# Shaping a minibinder for an Actinomycetes integron gene cassette protein

How can one small protein cover a surface that mixes acidic side chains, aromatic rings and exposed backbone? This site on an integron gene cassette protein from Actinomycetes poses that problem. Burying a charged or polar group costs it its water, so a binder must offer a partner in return.

Target sequence: MTLNKSGKMWRGEEFADLAEFIRHFQAGGYPVDTVVESTCRPCGGYSFRVALDDEEGCAQRVCVNCGVAAFIADSAEYWTEADPGECECPCGGDEFTVAVGFALRDGQDVRWISVGLRCLTDNSLGVYTDWKIDYSPTEHLFNQA

Starting binder, 76 residues: RKIYADYLGFNYTLEEKAEGVLRRMRKHKDFSVEELAEILRHYREIFDLSDEEYQRFQRVLYDGLFGEDAFDRYVQ

The predicted pose of the binder on its target:
Amino acid sequence: MTLNKSGKMWRGEEFADLAEFIRHFQAGGYPVDTVVESTCRPCGGYSFRVALDDEEGCAQRVCVNCGVAAFIADSAEYWTEADPGECECPCGGDEFTVAVGFALRDGQDVRWISVGLRCLTDNSLGVYTDWKIDYSPTEHLFNQA
Amino acid sequence: RKIYADYLGFNYTLEEKAEGVLRRMRKHKDFSVEELAEILRHYREIFDLSDEEYQRFQRVLYDGLFGEDAFDRYVQ
């Protein structure tokens, strides 16, 4: 099954489905120019638990397979001041694939980050947090999904 | 504590979509009137809103972000 839009929670089984949802959600109100799937660098895994602070605008993924943590985008800079919570699907699942949407200013610098998760239990798609980027240069953020 | 997604799907009513967008925009604050106008044109396109739906959507966002009569002041 591909992207299913029949409920208030969209569902999909693949990265492309999550990316389409992230583009449609359009967090921050600006079109999403590119979407990058998160992968665990040490082991190549795609399954994560995610912690985030939606007020601060920062997120960390922890690989389910190998336990390695990584900060999404510029999150490391804000994490010490954050009060993060653990992401949970309405179904109760806490393991996800992750993709990051980047909205660009004039096709160049990142102006908005969206963090989209696909629940591995029921394939629910959601944007769990988003935040503004108001500095430059920002090209390094594309490698920090 | 547990964090859940915000949902802005095709099956939400117009009012649910507008309230969801407003909630996200209030979180981020400091949108200018010009930025809101740009953002709402993007939402009209992706949600495929009719003229009447767009007016209702705009009213929720302008009034929610800039004060109760903001739609009448800025959009007319």
């Amino acid at each position: 099954m591909t992207l299913n839009k029949s409920g208030k929670m969209w569902r999909g089984e693949e990265f492309a489905d999550l990316a389409e949802f992230i583009r449609h959600f359009q967090a921050g109100g600006y079109p999403v120019d590119t979407v990058v799937e998160s992968t665990c660098r040490p082991c190549g895994g795609y399954s994560f638990r995610v912690a985030l602070d939606d007020e601060e605008g920062c997120a960390q993924r922890v690989c389910v397979n190998c336990g390695v943590a990584a900060f999404i985008a510029d999150s490391a800079e804000y994490w010490t001041e954050a009060d993060p919570g653990e992401c949970e699907c309405p179904c109760g699942g806490d393991e996800f694939t992750v993709a990051v949407g980047f909205a660009l200013r004039d096709g160049q610098d990142v102006r908005w980050i969206s963090v989209g998760l696909r629940c591995l239990t029921d394939n629910s798609l959601g944007v769990y947090t988003d935040w503004k980027i108001d500095y430059s240069p920002t090209e390094h953020l594309f490698n920090q999904a | 504590r547990k964090i859940y997604a915000d949902y802005l799907g095709f099956n939400y009513t117009l009012e649910e979509k507008a309230e969801g967008v407003l909630r996200r925009m209030r979180k981020h604050k400091d949108f200018s009137v010009e930025e809101l106008a740009e953002i709402l044109r993007h939402y009209r396109e992706i949600f495929d809103l009719s003229d009447e739906e767009y007016q209702r959507f705009q009213r929720v966002l302008y009034d929610g972000l800039f004060g109760e009569d903001a739609f009448d002041r800025y959009v007319q």

Nothing here is measured in a lab: structures and effects alike come from computer prediction. All mutations are in the binder, and each mutant is compared with the running best, initially the starting design.

## What do Y to D at position 7, I to Q at position 39 and I to L at position 46 do?

Predicted affinity falls sharply. In the binder's opening loop, D7 still touches target M9, though a carboxylate probably suits methionine less than a ring does. In helix 2, Q39 gives up packing on target Y30 for a hydrogen bond to the G28 backbone, while L46 stays against target H24.

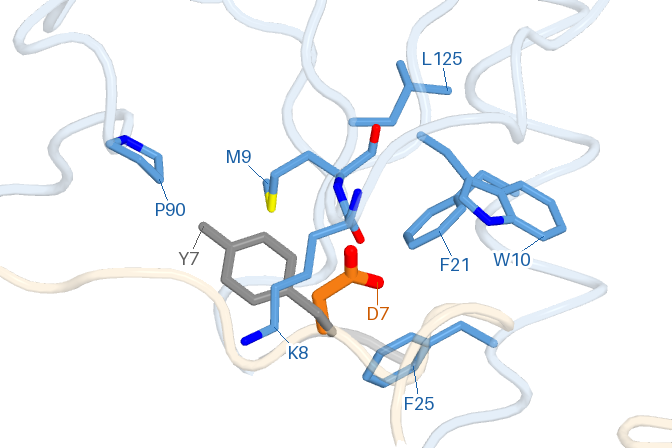
Y to D at position 7 near target M9, with the old side chain gray, the new one orange and target residues blue. Only one of the repeated predictions is pictured each time, with dashes for its possible hydrogen bonds; some don't hold up in repeat predictions, and the text doesn't count them.

## How about Y to H at position 7, N to Q at position 11 and I to N at position 46?

This mutant is predicted to bind more weakly. N11 hydrogen-bonds to the backbone of target K5, S6 and G7, whereas the longer Q11 reaches only K5. H7 stays on target M9, and N46 trades packing on target H24 for a backbone hydrogen bond.

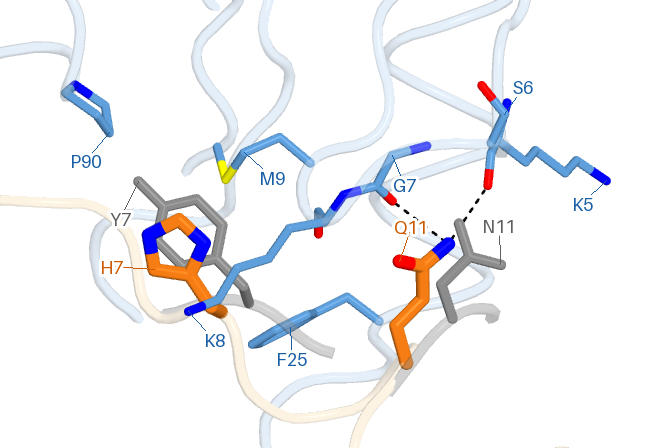
N to Q at position 11 and Y to H at position 7, near target K5, S6, G7 and M9.

## What follows from D to M at position 6, Y to K at position 7 and N to S at position 11?

Predicted affinity falls steeply. The original loop residues touch target F25, M9 and the K5 to G7 backbone, respectively. The mutant has no reliable placement, so its contacts cannot explain the drop.

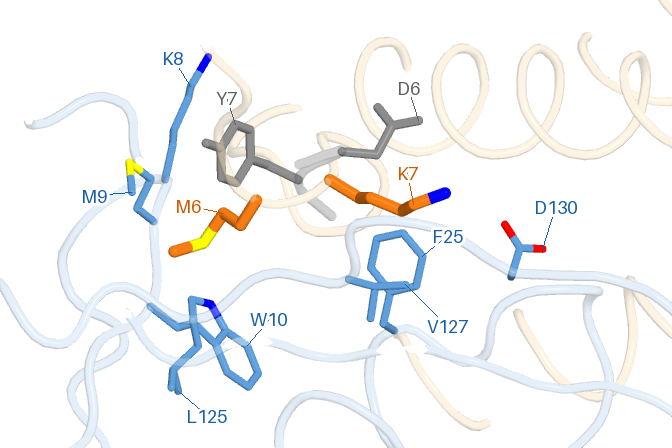
Y to K at position 7 and D to M at position 6, laid onto the earlier pose near target M9 and F25.

## What happens with K to R at position 2, I to V at position 3 and G to L at position 9?

The mutant is expected to bind more weakly. K2 forms salt bridges with target E86 and E88, but R2 keeps only the second. V3 preserves the contacts of I3, including backbone pairing with those glutamates, and L9 finds no lasting partner.

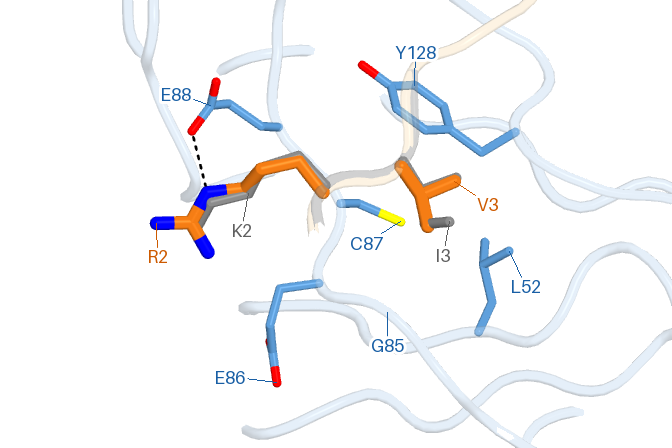
I to V at position 3 and K to R at position 2, near target L52, E86 and E88.

## Do A to P at position 5 and F to Y at position 31 matter?

Predicted affinity falls. P5 adds packing on target M9 and P90, and Y31, in the loop after helix 1, bonds to the target G28 backbone. Elsewhere, binder K27 loses its hydrogen bond to the target D54 backbone and binder I46 leaves target H24, perhaps outweighing those gains.

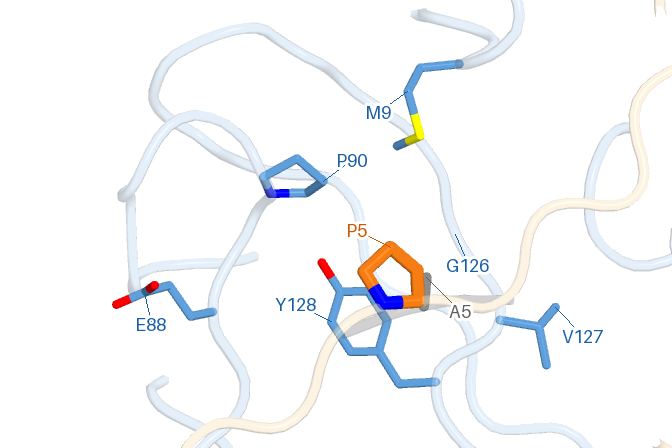
A to P at position 5, near target M9, P90 and Y128.

## What about N to S at position 11, F to Y at position 31 and Y to E at position 43?

Much weaker binding is predicted, with no dependable pose. Before mutation, N11 bonds to the target backbone, F31 grazes target W112, and Y43 in helix 2 lies on target G29. Glutamate may cover that glycine poorly, but its effect is not isolated.

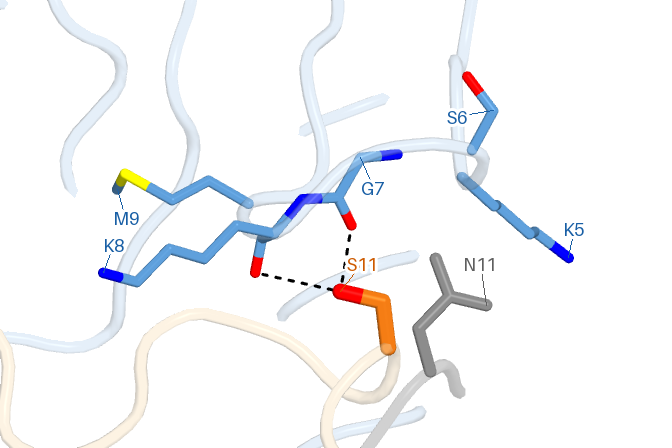
N to S at position 11, near target K5, S6 and G7.

## What comes of I to M at position 3, Y to F at position 7 and K to M at position 27?

Predicted affinity falls a long way, and the binder's placement becomes uncertain. The original I3 rests on target L52 and C87, and Y7 on target M9. Loop residue K27 pairs with target D54 and D130, salt bridges that neutral methionine cannot make.

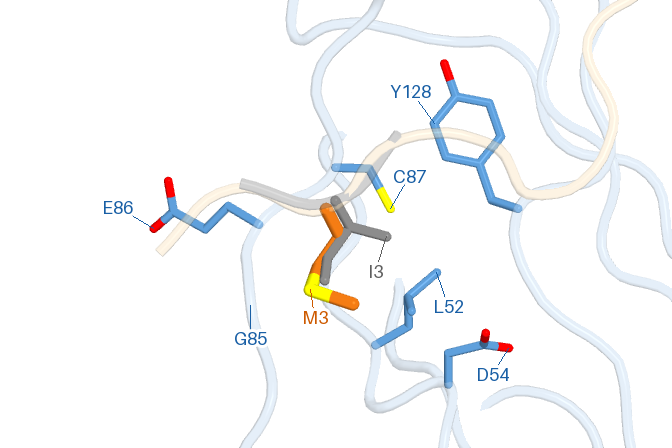
I to M at position 3, near target L52 and C87.

## How do Y to Q at position 4, D to P at position 30 and H to N at position 42 play out?

The mutant is predicted to bind more tightly and becomes the running best. P30 makes a backbone hydrogen bond to target K132 where D30 has no steady contact, and proline may stiffen this loop. In helix 2, position 42 moves from target P31 to G29 and bonds to the G28 backbone. Q4 gives up tyrosine's hold on target E88 and C89, while binder L8 gains target W10 and F21.

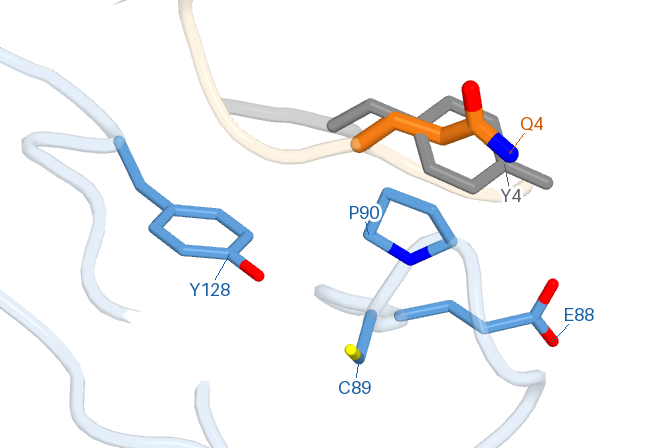
Y to Q at position 4, near target E88, C89 and P90.

## What do R to K at position 1, H to R at position 28 and F to Y at position 31 bring?

Predicted affinity falls. K1 keeps the salt bridge to target D83, and Y31 packs on target W112 and K132 as F31 does. In the loop after helix 1, H28 engages target E55 and E56, but R28 turns toward D74, Y78 and W131. That rearrangement may be costly, since binder K27 loses W131.

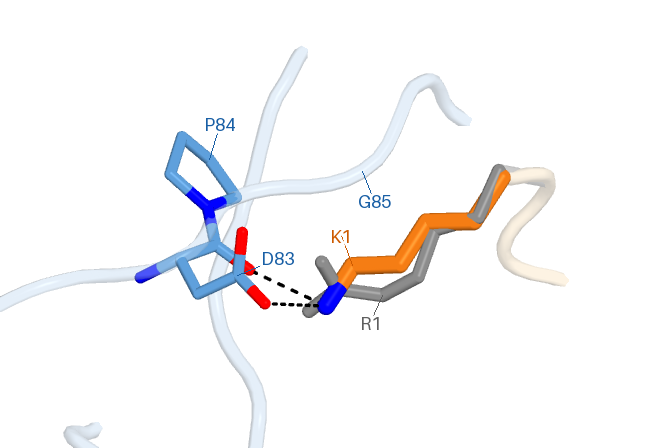
R to K at position 1, near target D83, P84 and G85.

## And R to K at position 1 with P to D at position 30 and L to I at position 61?

The prediction is for weaker binding. K1 loses arginine's bond to the target P84 backbone, D30 keeps the bond to target K132, and position 61 in helix 3 stays off the interface. Binder L8 loses target W10 and F21, a possible indirect cost.

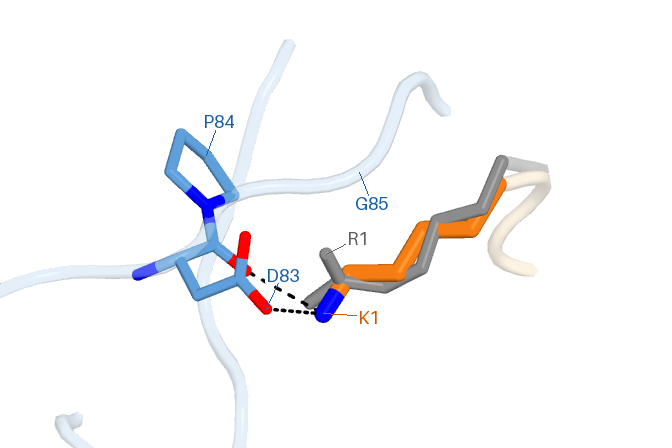
R to K at position 1, beside target D83 and P84.

## What is the effect of L to I at position 8, R to L at position 26 and E to F at position 38?

Predicted affinity falls heavily, and no trustworthy pose emerges. The original L8 sits against target W10, F21 and F25, while R26 only brushes target E55. E38 in helix 2 bonds to target Y30 and R111, polar links that phenylalanine cannot supply.

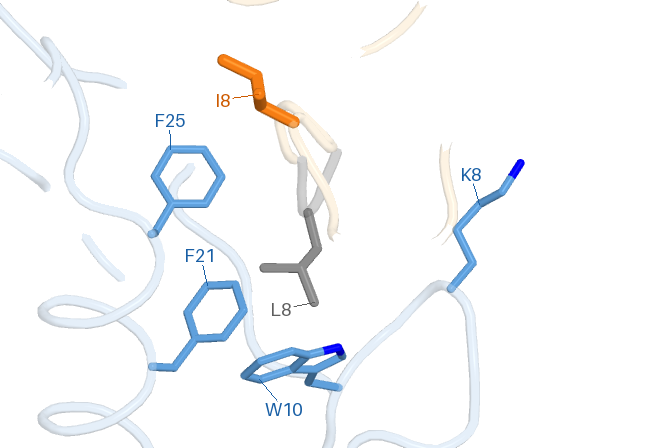
L to I at position 8, near target W10, F21 and F25.

## Where do A to P at position 5, L to Y at position 8 and H to R at position 28 lead?

Predicted affinity rises, making this the running best. R28 now forms salt bridges with target D53, E55 and E56, a natural fit for its positive charge. P5 adds target P90 to its Y128 contact, while Y8 keeps only target F25 of leucine's three partners. P5 and R28 each appear in an earlier mutant predicted to be weaker, so context seems to matter.

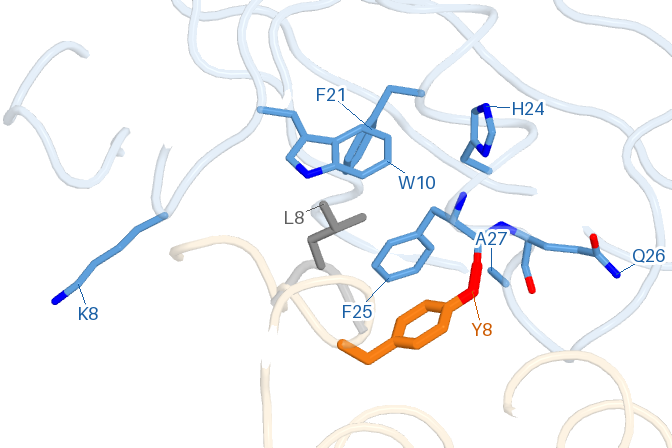
L to Y at position 8, near target W10, F21 and F25.

## What changes with F to I at position 10 and F to R at position 31?

This mutant is predicted to bind more weakly. I10 loses the ring's packing on target K8. R31 replaces packing on target W112 and K132 with a positive charge close to that lysine, which is probably repulsive.

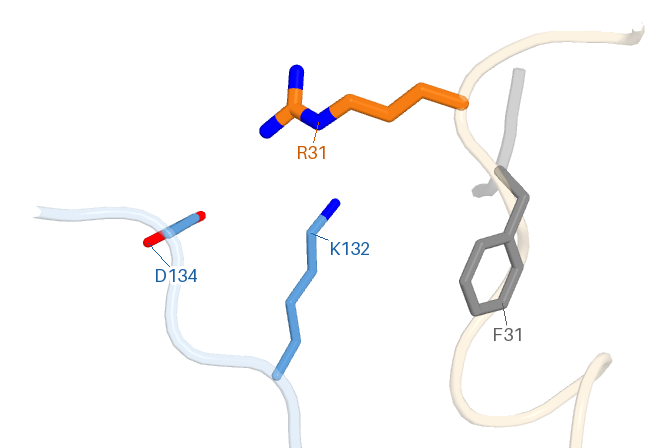
F to R at position 31 near target K132 and D134, with the old binder laid onto the new pose.

## What of Y to W at position 7, E to W at position 35 and I to L at position 39?

Predicted affinity falls sharply as the binder shifts. W7 moves from target M9 to F25. In helix 2, W35 forfeits the salt bridge to target K132, and L39 loses target Y30 and W112, so the helix plausibly loses its grip.

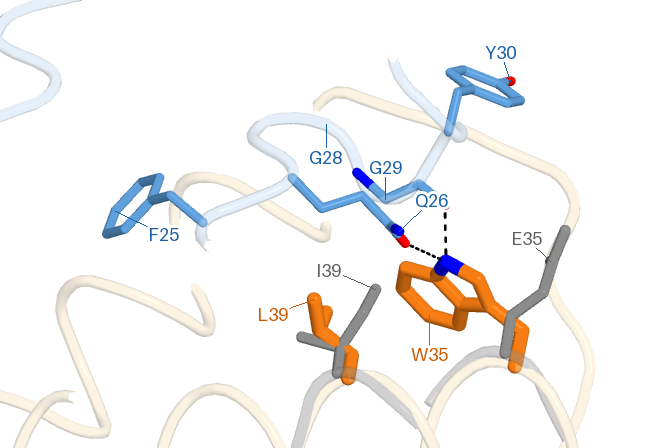
I to L at position 39 and E to W at position 35 near target G29 and Y30, with the old binder laid onto the new pose.

## How does the binder take R to F at position 1, Q to Y at position 4 and F to T at position 31?

It is predicted to bind far more weakly. F1 packs on target D83 instead of bonding to its backbone, and Y4 regains target E88 and C89. The small T31 loses target W112 and K132, and binder R28 loses target D53, again suggesting that a ring at 31 supports this loop.

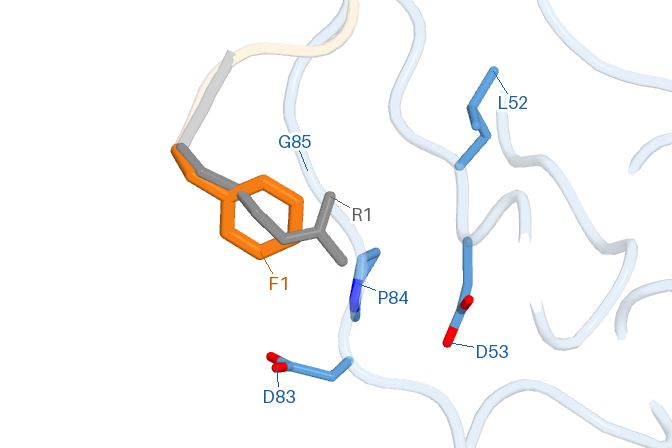
R to F at position 1, near target D83, P84 and G85.

## What results from R to K at position 24, R to D at position 28 and K to R at position 29?

Predicted affinity falls steeply. D28 replaces three salt bridges with a negative charge beside target E56, a likely penalty. K24 in helix 1 trades target F25 and D130 for D54. R29 leaves target D134 for D74, Y78 and W131, evidently without making up the loss.

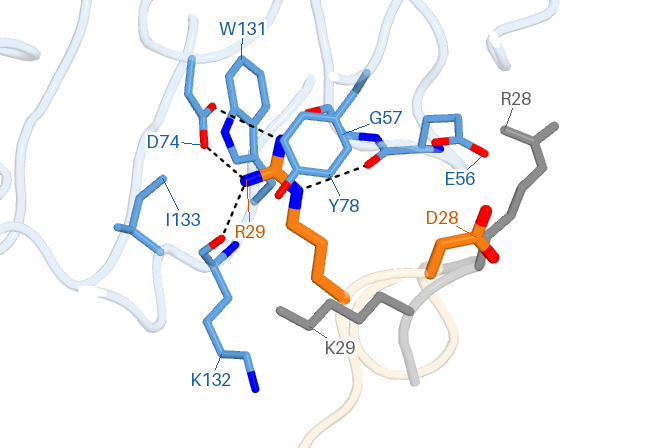
K to R at position 29 and R to D at position 28, near target E56, D74 and W131.

## What do R to V at position 1 and F to Y at position 10 do?

Predicted affinity rises, and the mutant takes over as the running best. V1 loses target D83 and G85 but keeps its backbone bond to E86, and Y10 still packs on target K8. Neither explains the gain directly. New hydrogen bonds from binder Q4 to target E88 and from binder G9 to the target K8 backbone may contribute.

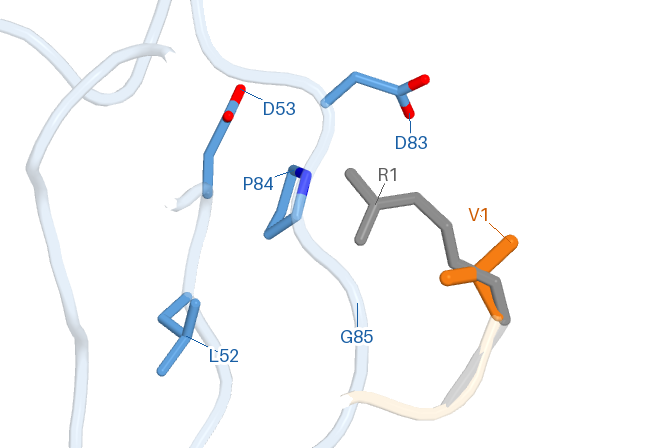
R to V at position 1, near target D83, P84 and G85.

## What happens with P to M at position 5, F to Q at position 31 and Y to N at position 43?

The mutant is predicted to bind much more weakly, in a shifted pose. M5 loses target P90, Q31 loses target W112, and N43 only skims target G29 where tyrosine covers G28 and G29. Binder Y8 also loses target W10 and F21. Removing three rings may leave the surfaces poorly matched.

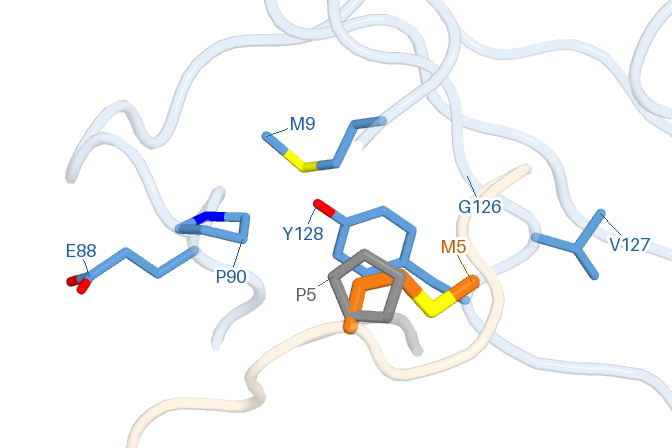
P to M at position 5, near target P90, G126, V127 and Y128.

## Which design comes out best?

The best overall carries V1, Q4, P5, Y8, Y10, R28, P30 and N42. It has a confidently modelled interface and is predicted to bind far more tightly than the start.

Final sequence: VKIQPDYYGYNYTLEEKAEGVLRRMRKRKPFSVEELAEILRNYREIFDLSDEEYQRFQRVLYDGLFGEDAFDRYVQ

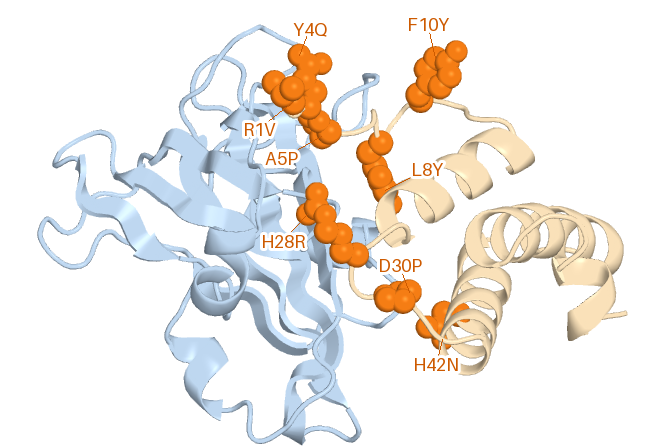
The final complex, with the target pale blue, the binder pale orange and side chains that differ from the start as orange spheres.

## What does this target want from a binder?

Because the mutations come in groups, each preference is an inference. The predictions favor an extended opening segment whose backbone pairs with target E86, E88 and K8. Binder I3 covers target L52, P5 meets target P90 and Y128, and aromatic residues at 7, 8 and 10 lie on target K8, M9, W10, F21 and F25. Position 1 needs no charge.

They also favor positive side chains at binder positions 24 and 27 to 29, facing target D53 to E56, D130 and D134, followed by P30 and a phenylalanine at 31 against target W112 and K132. In helix 2, acidic E35 and E38 pair with target K132 and R111, I39 packs on target Y30, and N42 and Y43 bond to the backbone around target G28.

They disfavor an acid at position 28, a positive or small polar residue at 31, and losing the ring at 43 or the charges at 27, 35 and 38.